The target was the PDZ domain of human Partitioning defective 3 homolog B.

Target sequence: TRTVEISGEGGPLGIHVVPFFSSLSGRILGLFIRGIEDNSRSKREGLFHENECIVKINNVDLVDKTFAQAQDVFRQAMKSPSVLLHVLP

Starting minibinder: GLTLEQVRLVLLEIGKKALGGKKTWKESKEGKKIFEKIEELFDFIKDYLKENKGKKKISKNKFLNLLNIYMYPDVELSLKKVEKIIEKYKNQ

Folding the sequences together gives this model.
């Protein structure tokens, strides 16, 4: 995995995420980045790329969470000044 | 930054535009679900401001990030369109 540190104040990320399910187990693996808006911080700074998968946010693994739970982990993390994301290319 | 009142106005406009701009957009089954998500995000932002020593405004950048995380894929509006809506209500 690679690690991305982002500021909650650094501009809109513009990522569009959906749940990513294991084809083998059917369990959620993380938040799959389906799209990134052209005028976004993610594109300008090269933070994220389409088809990458966010698998851990700060100290919380997203494996086996529902989509709603994973979104909530992400939302709660974004209350902080900075957030550490672990991404699978 | 945006006040809570501005946030609410922006979120309602976003929901309306996502459903074709009808004044009665909240009355459809889809509109009721989107409205529920708007109310949840509004409450989340209210709690965020309270947790940050009762701040009166949320920064535009923080709001946009929370909106993106909270509303996609249910509401697909571009950052350009959302920023235009924000500007509309910041000048009121």
């Amino acid at each position: 995995t690679r690690t991305v540190e982002i500021s909650g104040e650094g501009g809109p990320l513009g990522i569009h995420v959906v749940p990513f399910f294991s084809s083998l187990s059917g369990r959620i693996l993380g938040l799959f980045i389906r799209g990134i808006e052209d005028n976004s911080r993610s594109k300008r700074e090269g933070l994220f790329h389409e088809n990458e998968c966010i698998v851990k946010i700060n100290n919380v693994d997203l494996v086996d969470k529902t989509f709603a739970q994973a979104q909530d982990v992400f939302r709660q993390a974004m209350k902080s000044p900075s957030v550490l994301l672990h991404v699978l290319p | 930054g945006l006040t809570l009142e501005q946030v609410r106005l922006v979120l309602l406009e976003i929901g309306k535009k996502a459903l074709g701009g009808k004044k009665t957009w909240k009355e459809s089954k889809e509109g009721k679900k989107i409205f529920e998500k708007i109310e949840e995000l509004f409450d989340f932002i209210k709690d965020y401001l309270k947790e940050n020593k009762g701040k009166k405004k949320i920064s535009k950048n923080k709001f946009l990030n929370l909106l993106n995380i909270y509303m996609y894929p249910d509401v697909e509006l571009s950052l350009k369109k959302v920023e235009k809506i924000i500007e509309k209500y910041k000048n009121q």

All structures and binding outcomes here were predicted by a computer model, and none was measured.

The first mutant carried the binder edits K37→R, N65→Y and I69→L. K37 lay near the target's like-charged R75, N65 hydrogen-bonded to the backbone of target G11 and L13, and I69 rested against target F74, R75 and M78. The edits were predicted to weaken binding greatly, so the starting design remained the reference. No reliable complex emerged, perhaps because tyrosine was too large for the space beside the target's loop.

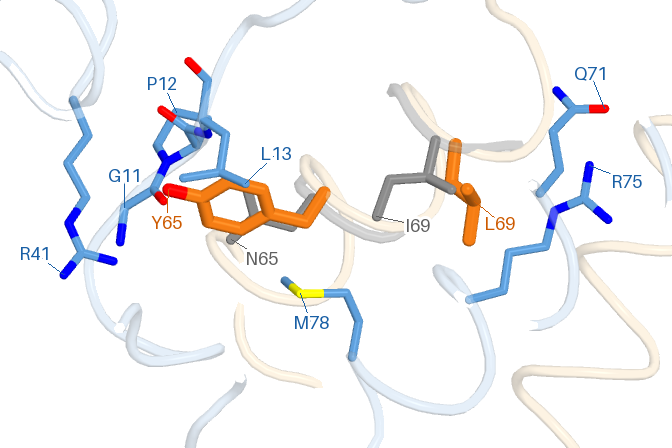
N65→Y and I69→L overlaid on the reference near target L13, R75 and M78, with old side chains gray, new ones orange and target residues blue. Each close-up shows one of several predicted models, with close polar atoms joined by dashes; the discussion ignores those that don't recur across predictions.

Y48→E and L77→K changed a helix 2 tyrosine that leaned on target K79 and a loop leucine that grazed target E37. This mutant was a far poorer predicted binder and could not be placed with confidence. Glutamate can pair with lysine, but it may have been no substitute for a ring lying along the lysine's hydrocarbon stem.

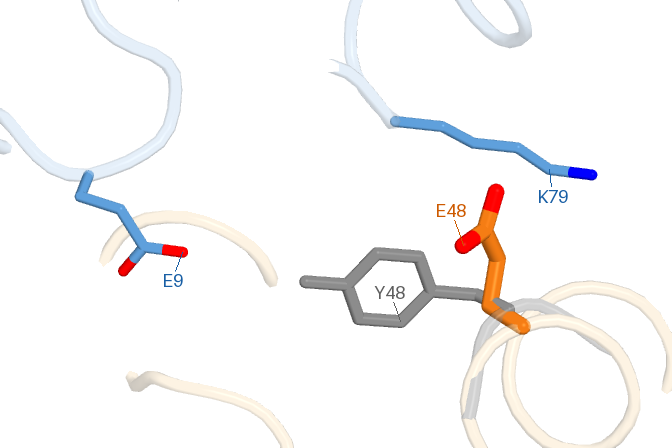
Y48→E overlaid near target E9 and K79.

Next came F44→R, E51→F and Y70→R. F44 had covered target R75, Q76 and K79, E51 had formed a salt bridge with that lysine, and Y70 had touched that arginine. The combination was expected to hurt badly. Its geometry was uncertain, but adding positive charges and removing a negative one probably suited this basic helix poorly.

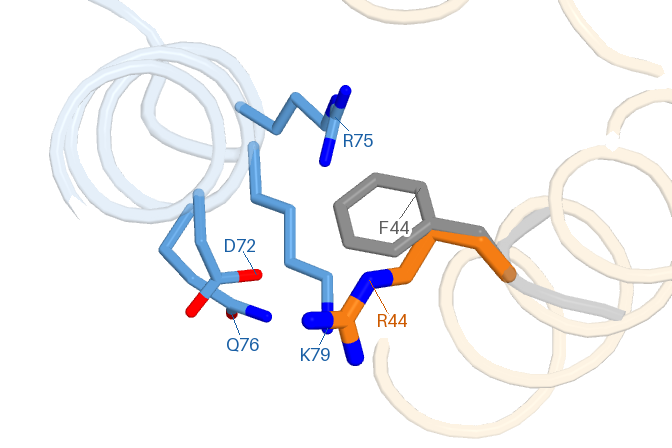
F44→R overlaid near target D72, R75, Q76 and K79.

F44→I changed the same phenylalanine, while N68→M replaced a helix 3 asparagine that touched target G14 and bonded to the backbone of target I15. Predicted binding weakened sharply, leaving no dependable structure. Losing either the broad ring or the hydrogen-bonding amide could have been responsible.

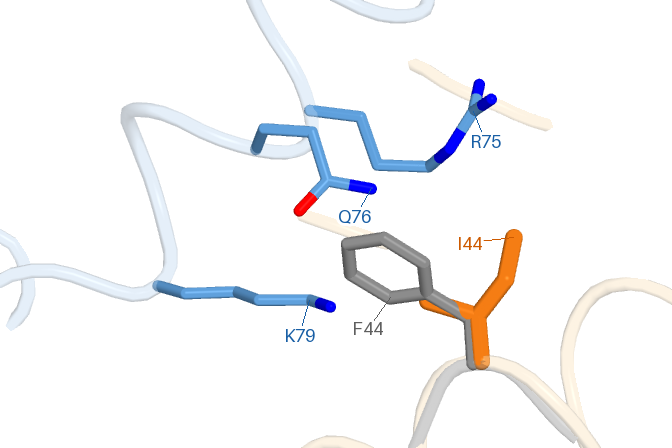
F44→I beside target R75, Q76 and K79.

L67→A in helix 3 and K81→Q in helix 4 altered residues with no lasting target contact. The mutant was a much poorer predicted binder, with no settled placement. The contacts did not explain this, though the leucine may have supported the binder's own fold.

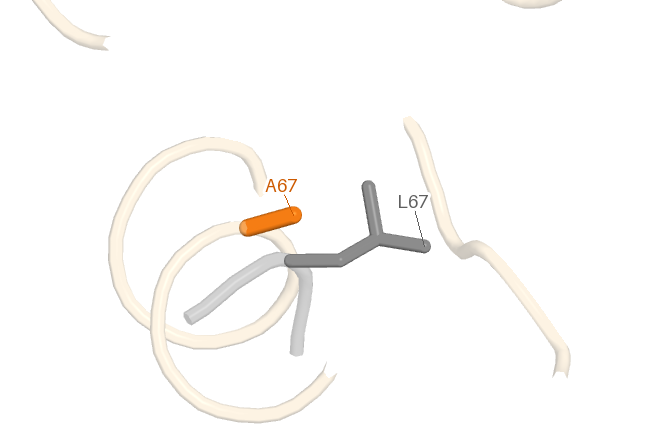
L67→A, with no target residue near enough to draw.

N61→D was paired with Y72→A. N61 had bonded to the backbone of target E9, while the loop residue Y72 lay against target H16 and V17 and bonded to target R34 and Q71. The pair was expected to hurt. No trustworthy complex resulted; plausibly, alanine left the target's strand uncovered, or aspartate was repelled by target E9.

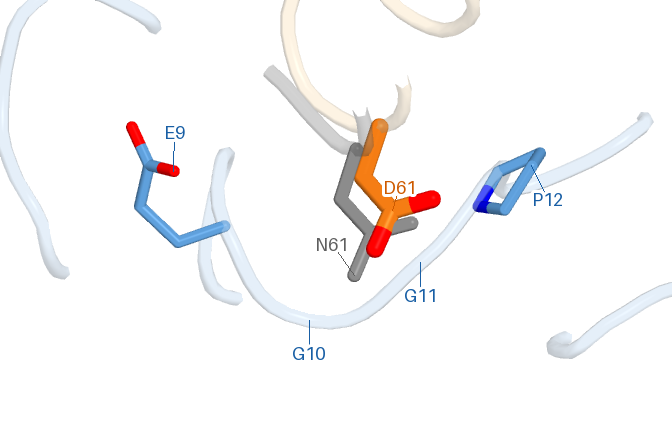
N61→D beside target E9, G10, G11 and P12.

I69→V shortened the helix 3 side chain facing target F74, R75 and M78, and K80→N replaced a helix 4 lysine that had no steady partner. This mutant was predicted to strengthen binding and became the reference. V69 still met target F74 and R75, N80 hydrogen-bonded to target N39, and binder N65 gained a bond to the backbone of target G8. An easier fit against the helix, the new polar contacts, or both may have contributed.

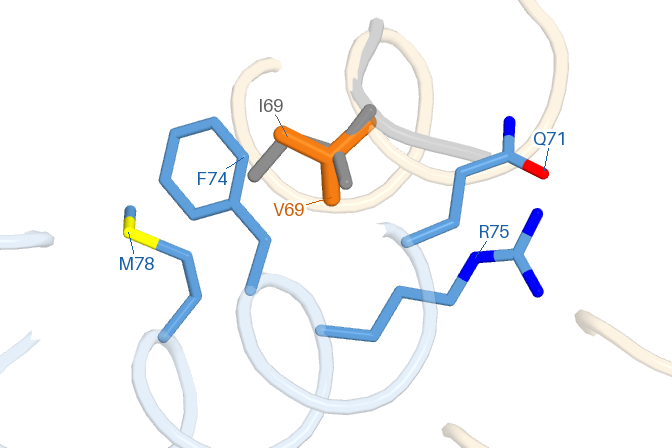
I69→V among target Q71, F74, R75 and M78.

Q6→E, S59→T and N68→Y followed. Q6 made no regular target contact, S59 bonded to target E9, and N68 bonded to the backbone of target I15. The result was a better predicted binder, and all three edits were carried forward. Y68 spread across target G14, H16 and E37 and hydrogen-bonded to that glutamate, while binder positions 59 and 61 lost their bonds to target E9. The ring's wider coverage likely outweighed those losses, although it was never tested alone.

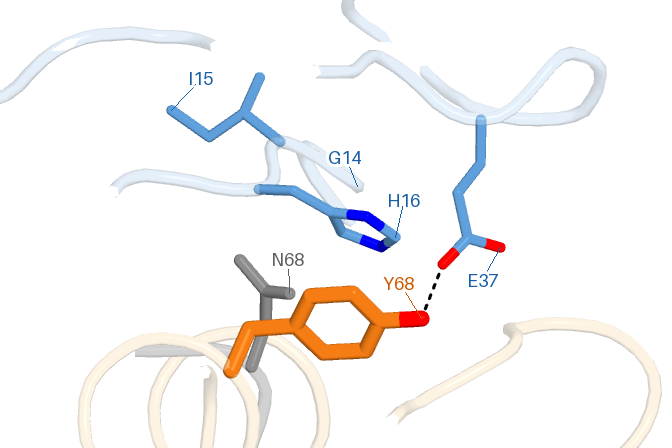
N68→Y beside target G14, I15, H16 and E37.

F44→I was then combined with L66→Y, changing residues that met target R75, Q76 and K79 and target M78, respectively. These edits were expected to hurt severely, and the binder's position became uncertain. F44→I had now appeared in two poor mutants, suggesting a need for the ring, though tyrosine might also have crowded the methionine.

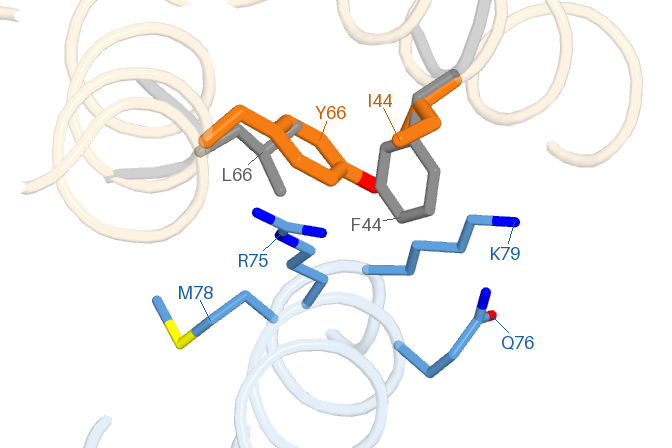
F44→I and L66→Y overlaid near target R75, Q76, M78 and K79.

Another mutant joined Y48→E, at the tyrosine lying on target K79, to E76→L, at a loop glutamate that brushed target R34. It was predicted to weaken binding greatly and gave no convincing complex. Loss of the tyrosine's packing was again a plausible cause, as was removing an acid near an arginine.

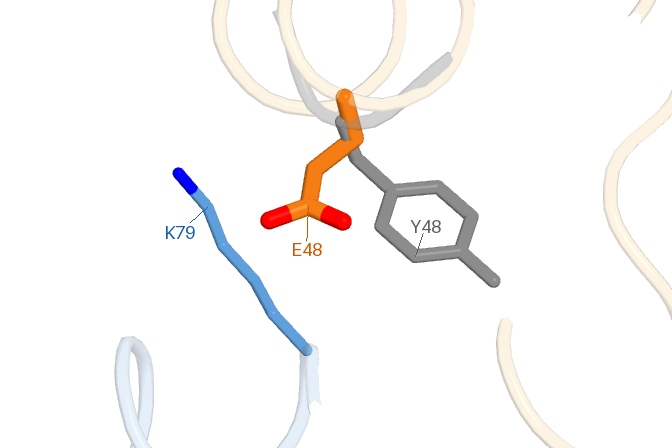
Y48→E overlaid near target K79.

K62→L and N65→Y both fell in helix 3, where K62 bonded to the backbone of target M78 and S80, and N65 to that of target L13. A far poorer predicted binder resulted, with no clear arrangement. Leucine's side chain cannot hydrogen-bond and tyrosine's hydroxyl reaches much farther than an amide, so both anchors were probably lost.

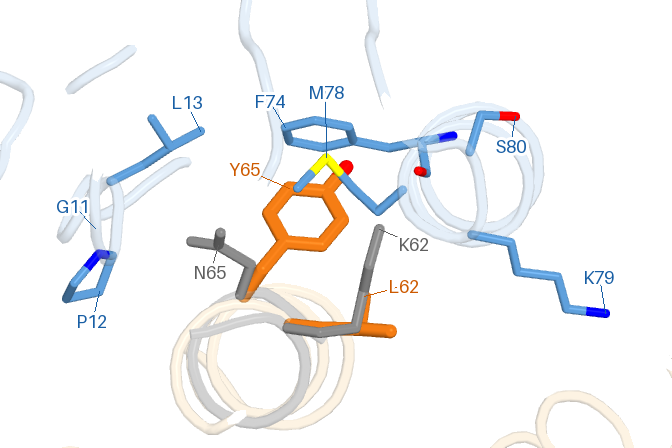
K62→L and N65→Y overlaid near target L13, M78 and S80.

N61→I, L66→H and E76→F replaced residues that touched target G11, M78 and, faintly, R34, respectively. Together they were expected to hurt greatly. No firm structure was available, but two polar sites had turned greasy and a greasy one polar, which may have mismatched their partners.

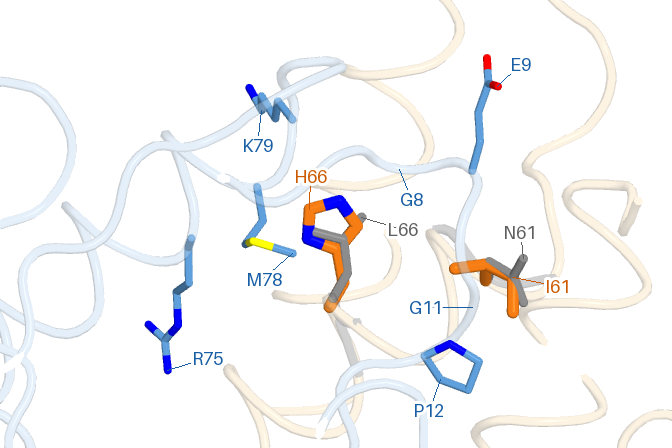
N61→I and L66→H overlaid near target E9, G11 and M78.

T59→S and V69→I restored two starting residues, alongside N80→D. T59 had no steady partner, V69 sat against target F74, R75 and M78, and N80 bonded to target N39. Predicted binding weakened greatly. S59 regained its bond to target E9 and D80 kept the bond to target N39, but I69 no longer met target R75. Binder L66 also lost contact with target M78, and binder Y70 its backbone bond to target R75, suggesting that the extra methyl group had nudged the helices apart. The new negative charge could also have contributed.

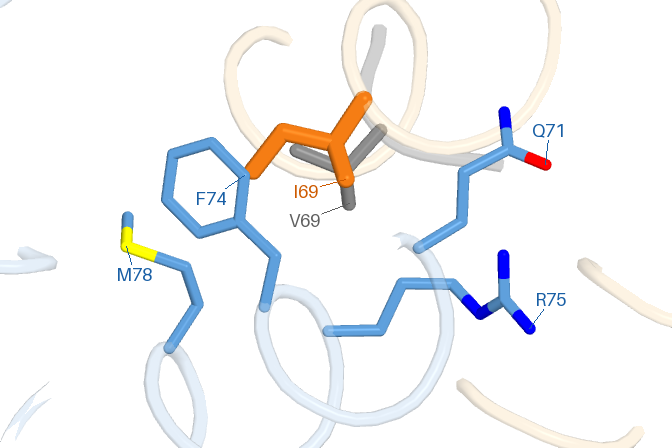
V69→I among target Q71, F74, R75 and M78.

F44→R, K62→L and Y72→V changed, respectively, the ring on the target's helix, the lysine bonded to target M78 and S80, and the ring contacting target H16, V17 and R34. This was a much poorer predicted binder, and it could not be reliably positioned. Giving up three separate footholds probably cost too much.

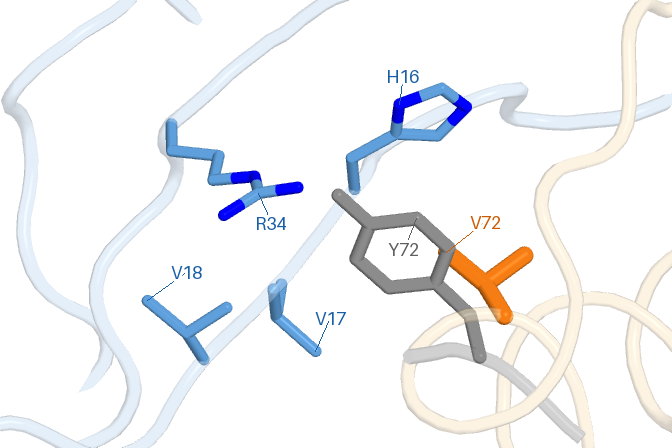
Y72→V overlaid near target H16, V17, V18 and R34.

L77→M and L79→F altered one leucine that skimmed target H16 and E37 and another, in helix 4, nestled among target P12, E37, N39 and S40. The edits were predicted to weaken binding sharply. The complex was unresolved, but phenylalanine may have been too bulky for that niche between loops.

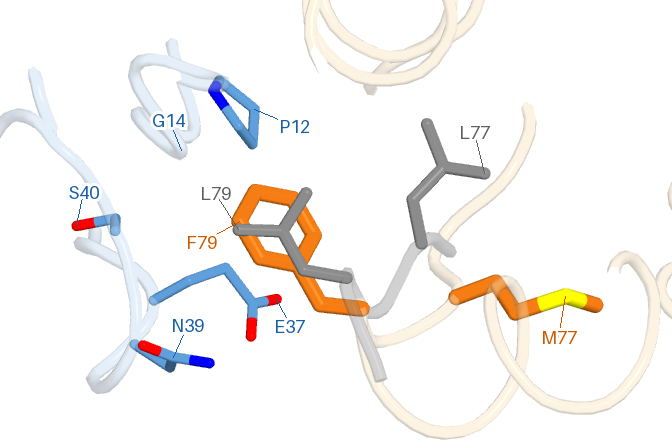
L77→M and L79→F near target P12, E37, N39 and S40.

N65→D and Y70→F were both helix 3 edits. N65 had bonded to the backbone of target L13 and touched target M78, while Y70 lay against target R75. The pair was expected to help, and this mutant became the reference. D65 kept its predecessor's contacts and added target P12, while F70 retained both packing and a backbone bond with target R75. Aspartate may accept a backbone hydrogen bond more strongly, and the tyrosine hydroxyl seemed dispensable, but neither edit was isolated.

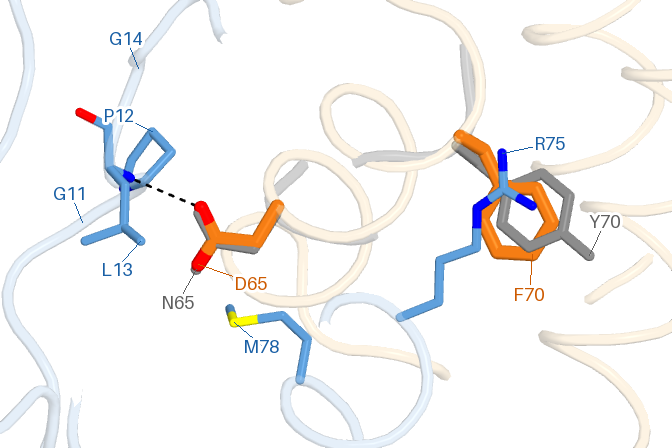
N65→D and Y70→F near target P12, L13, R75 and M78.

F44→Y, E51→S and F70→E changed the two rings against target R75 and the glutamate paired with target K79. The mutant was a far poorer predicted binder, of uncertain orientation. Losing the salt bridge and the ring at 70 likely outweighed any new attraction to the arginine; the added hydroxyl at 44 could not be judged separately.

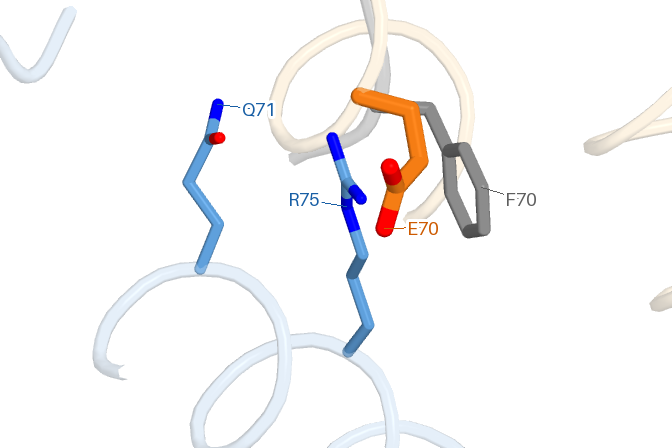
F70→E overlaid near target Q71 and R75.

L66→D, V69→I and Y72→A replaced a leucine lightly touching target R75 and M78, the valine against target F74 and R75, and the tyrosine over target H16 and V17. They were expected to hurt badly, and no credible complex formed. The latter two edits had each appeared in poorer mutants before, and an acid beside methionine may have added to the cost.

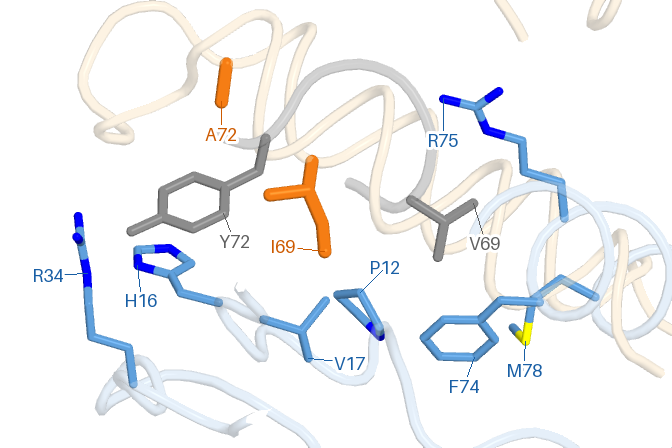
Y72→A and V69→I overlaid near target H16, V17, R34, F74 and R75.

The best design, a far better predicted binder than the start, carried Q6→E, S59→T, N65→D, N68→Y, I69→V, Y70→F and K80→N: GLTLEEVRLVLLEIGKKALGGKKTWKESKEGKKIFEKIEELFDFIKDYLKENKGKKKITKNKFLDLLYVFMYPDVELSLNKVEKIIEKYKNQ

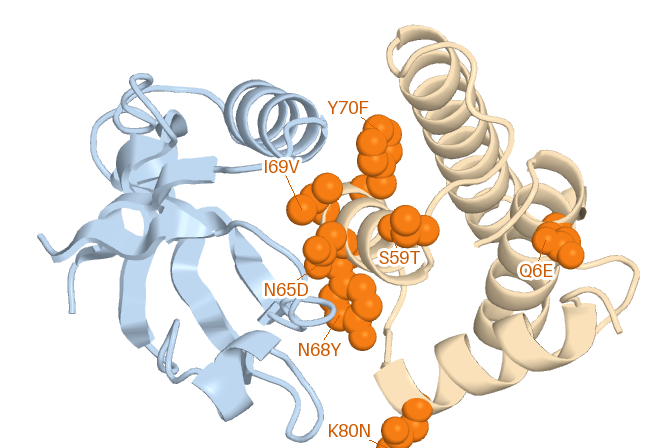
The final complex, with the target pale blue, the binder pale orange and changed side chains as orange spheres.

Against the target's R75 and K79, the predictions favored aromatic rings at binder positions 44, 48 and 70, glutamate at 51 and a compact valine at 69. Exposed target backbone was best served by the binder's hydrogen-bonding K62 and D65. Tyrosines at binder positions 68 and 72 covered the strand around target H16 while bonding to target E37 and R34, and binder L79 fitted beside target P12.

The predictions disfavored added positive charge facing the basic helix, larger side chains at binder positions 65, 69 and 79, loss of the interface rings, and replacement of binder L66 or L67. Because every mutant combined edits, these preferences remained inferences from groups of changes.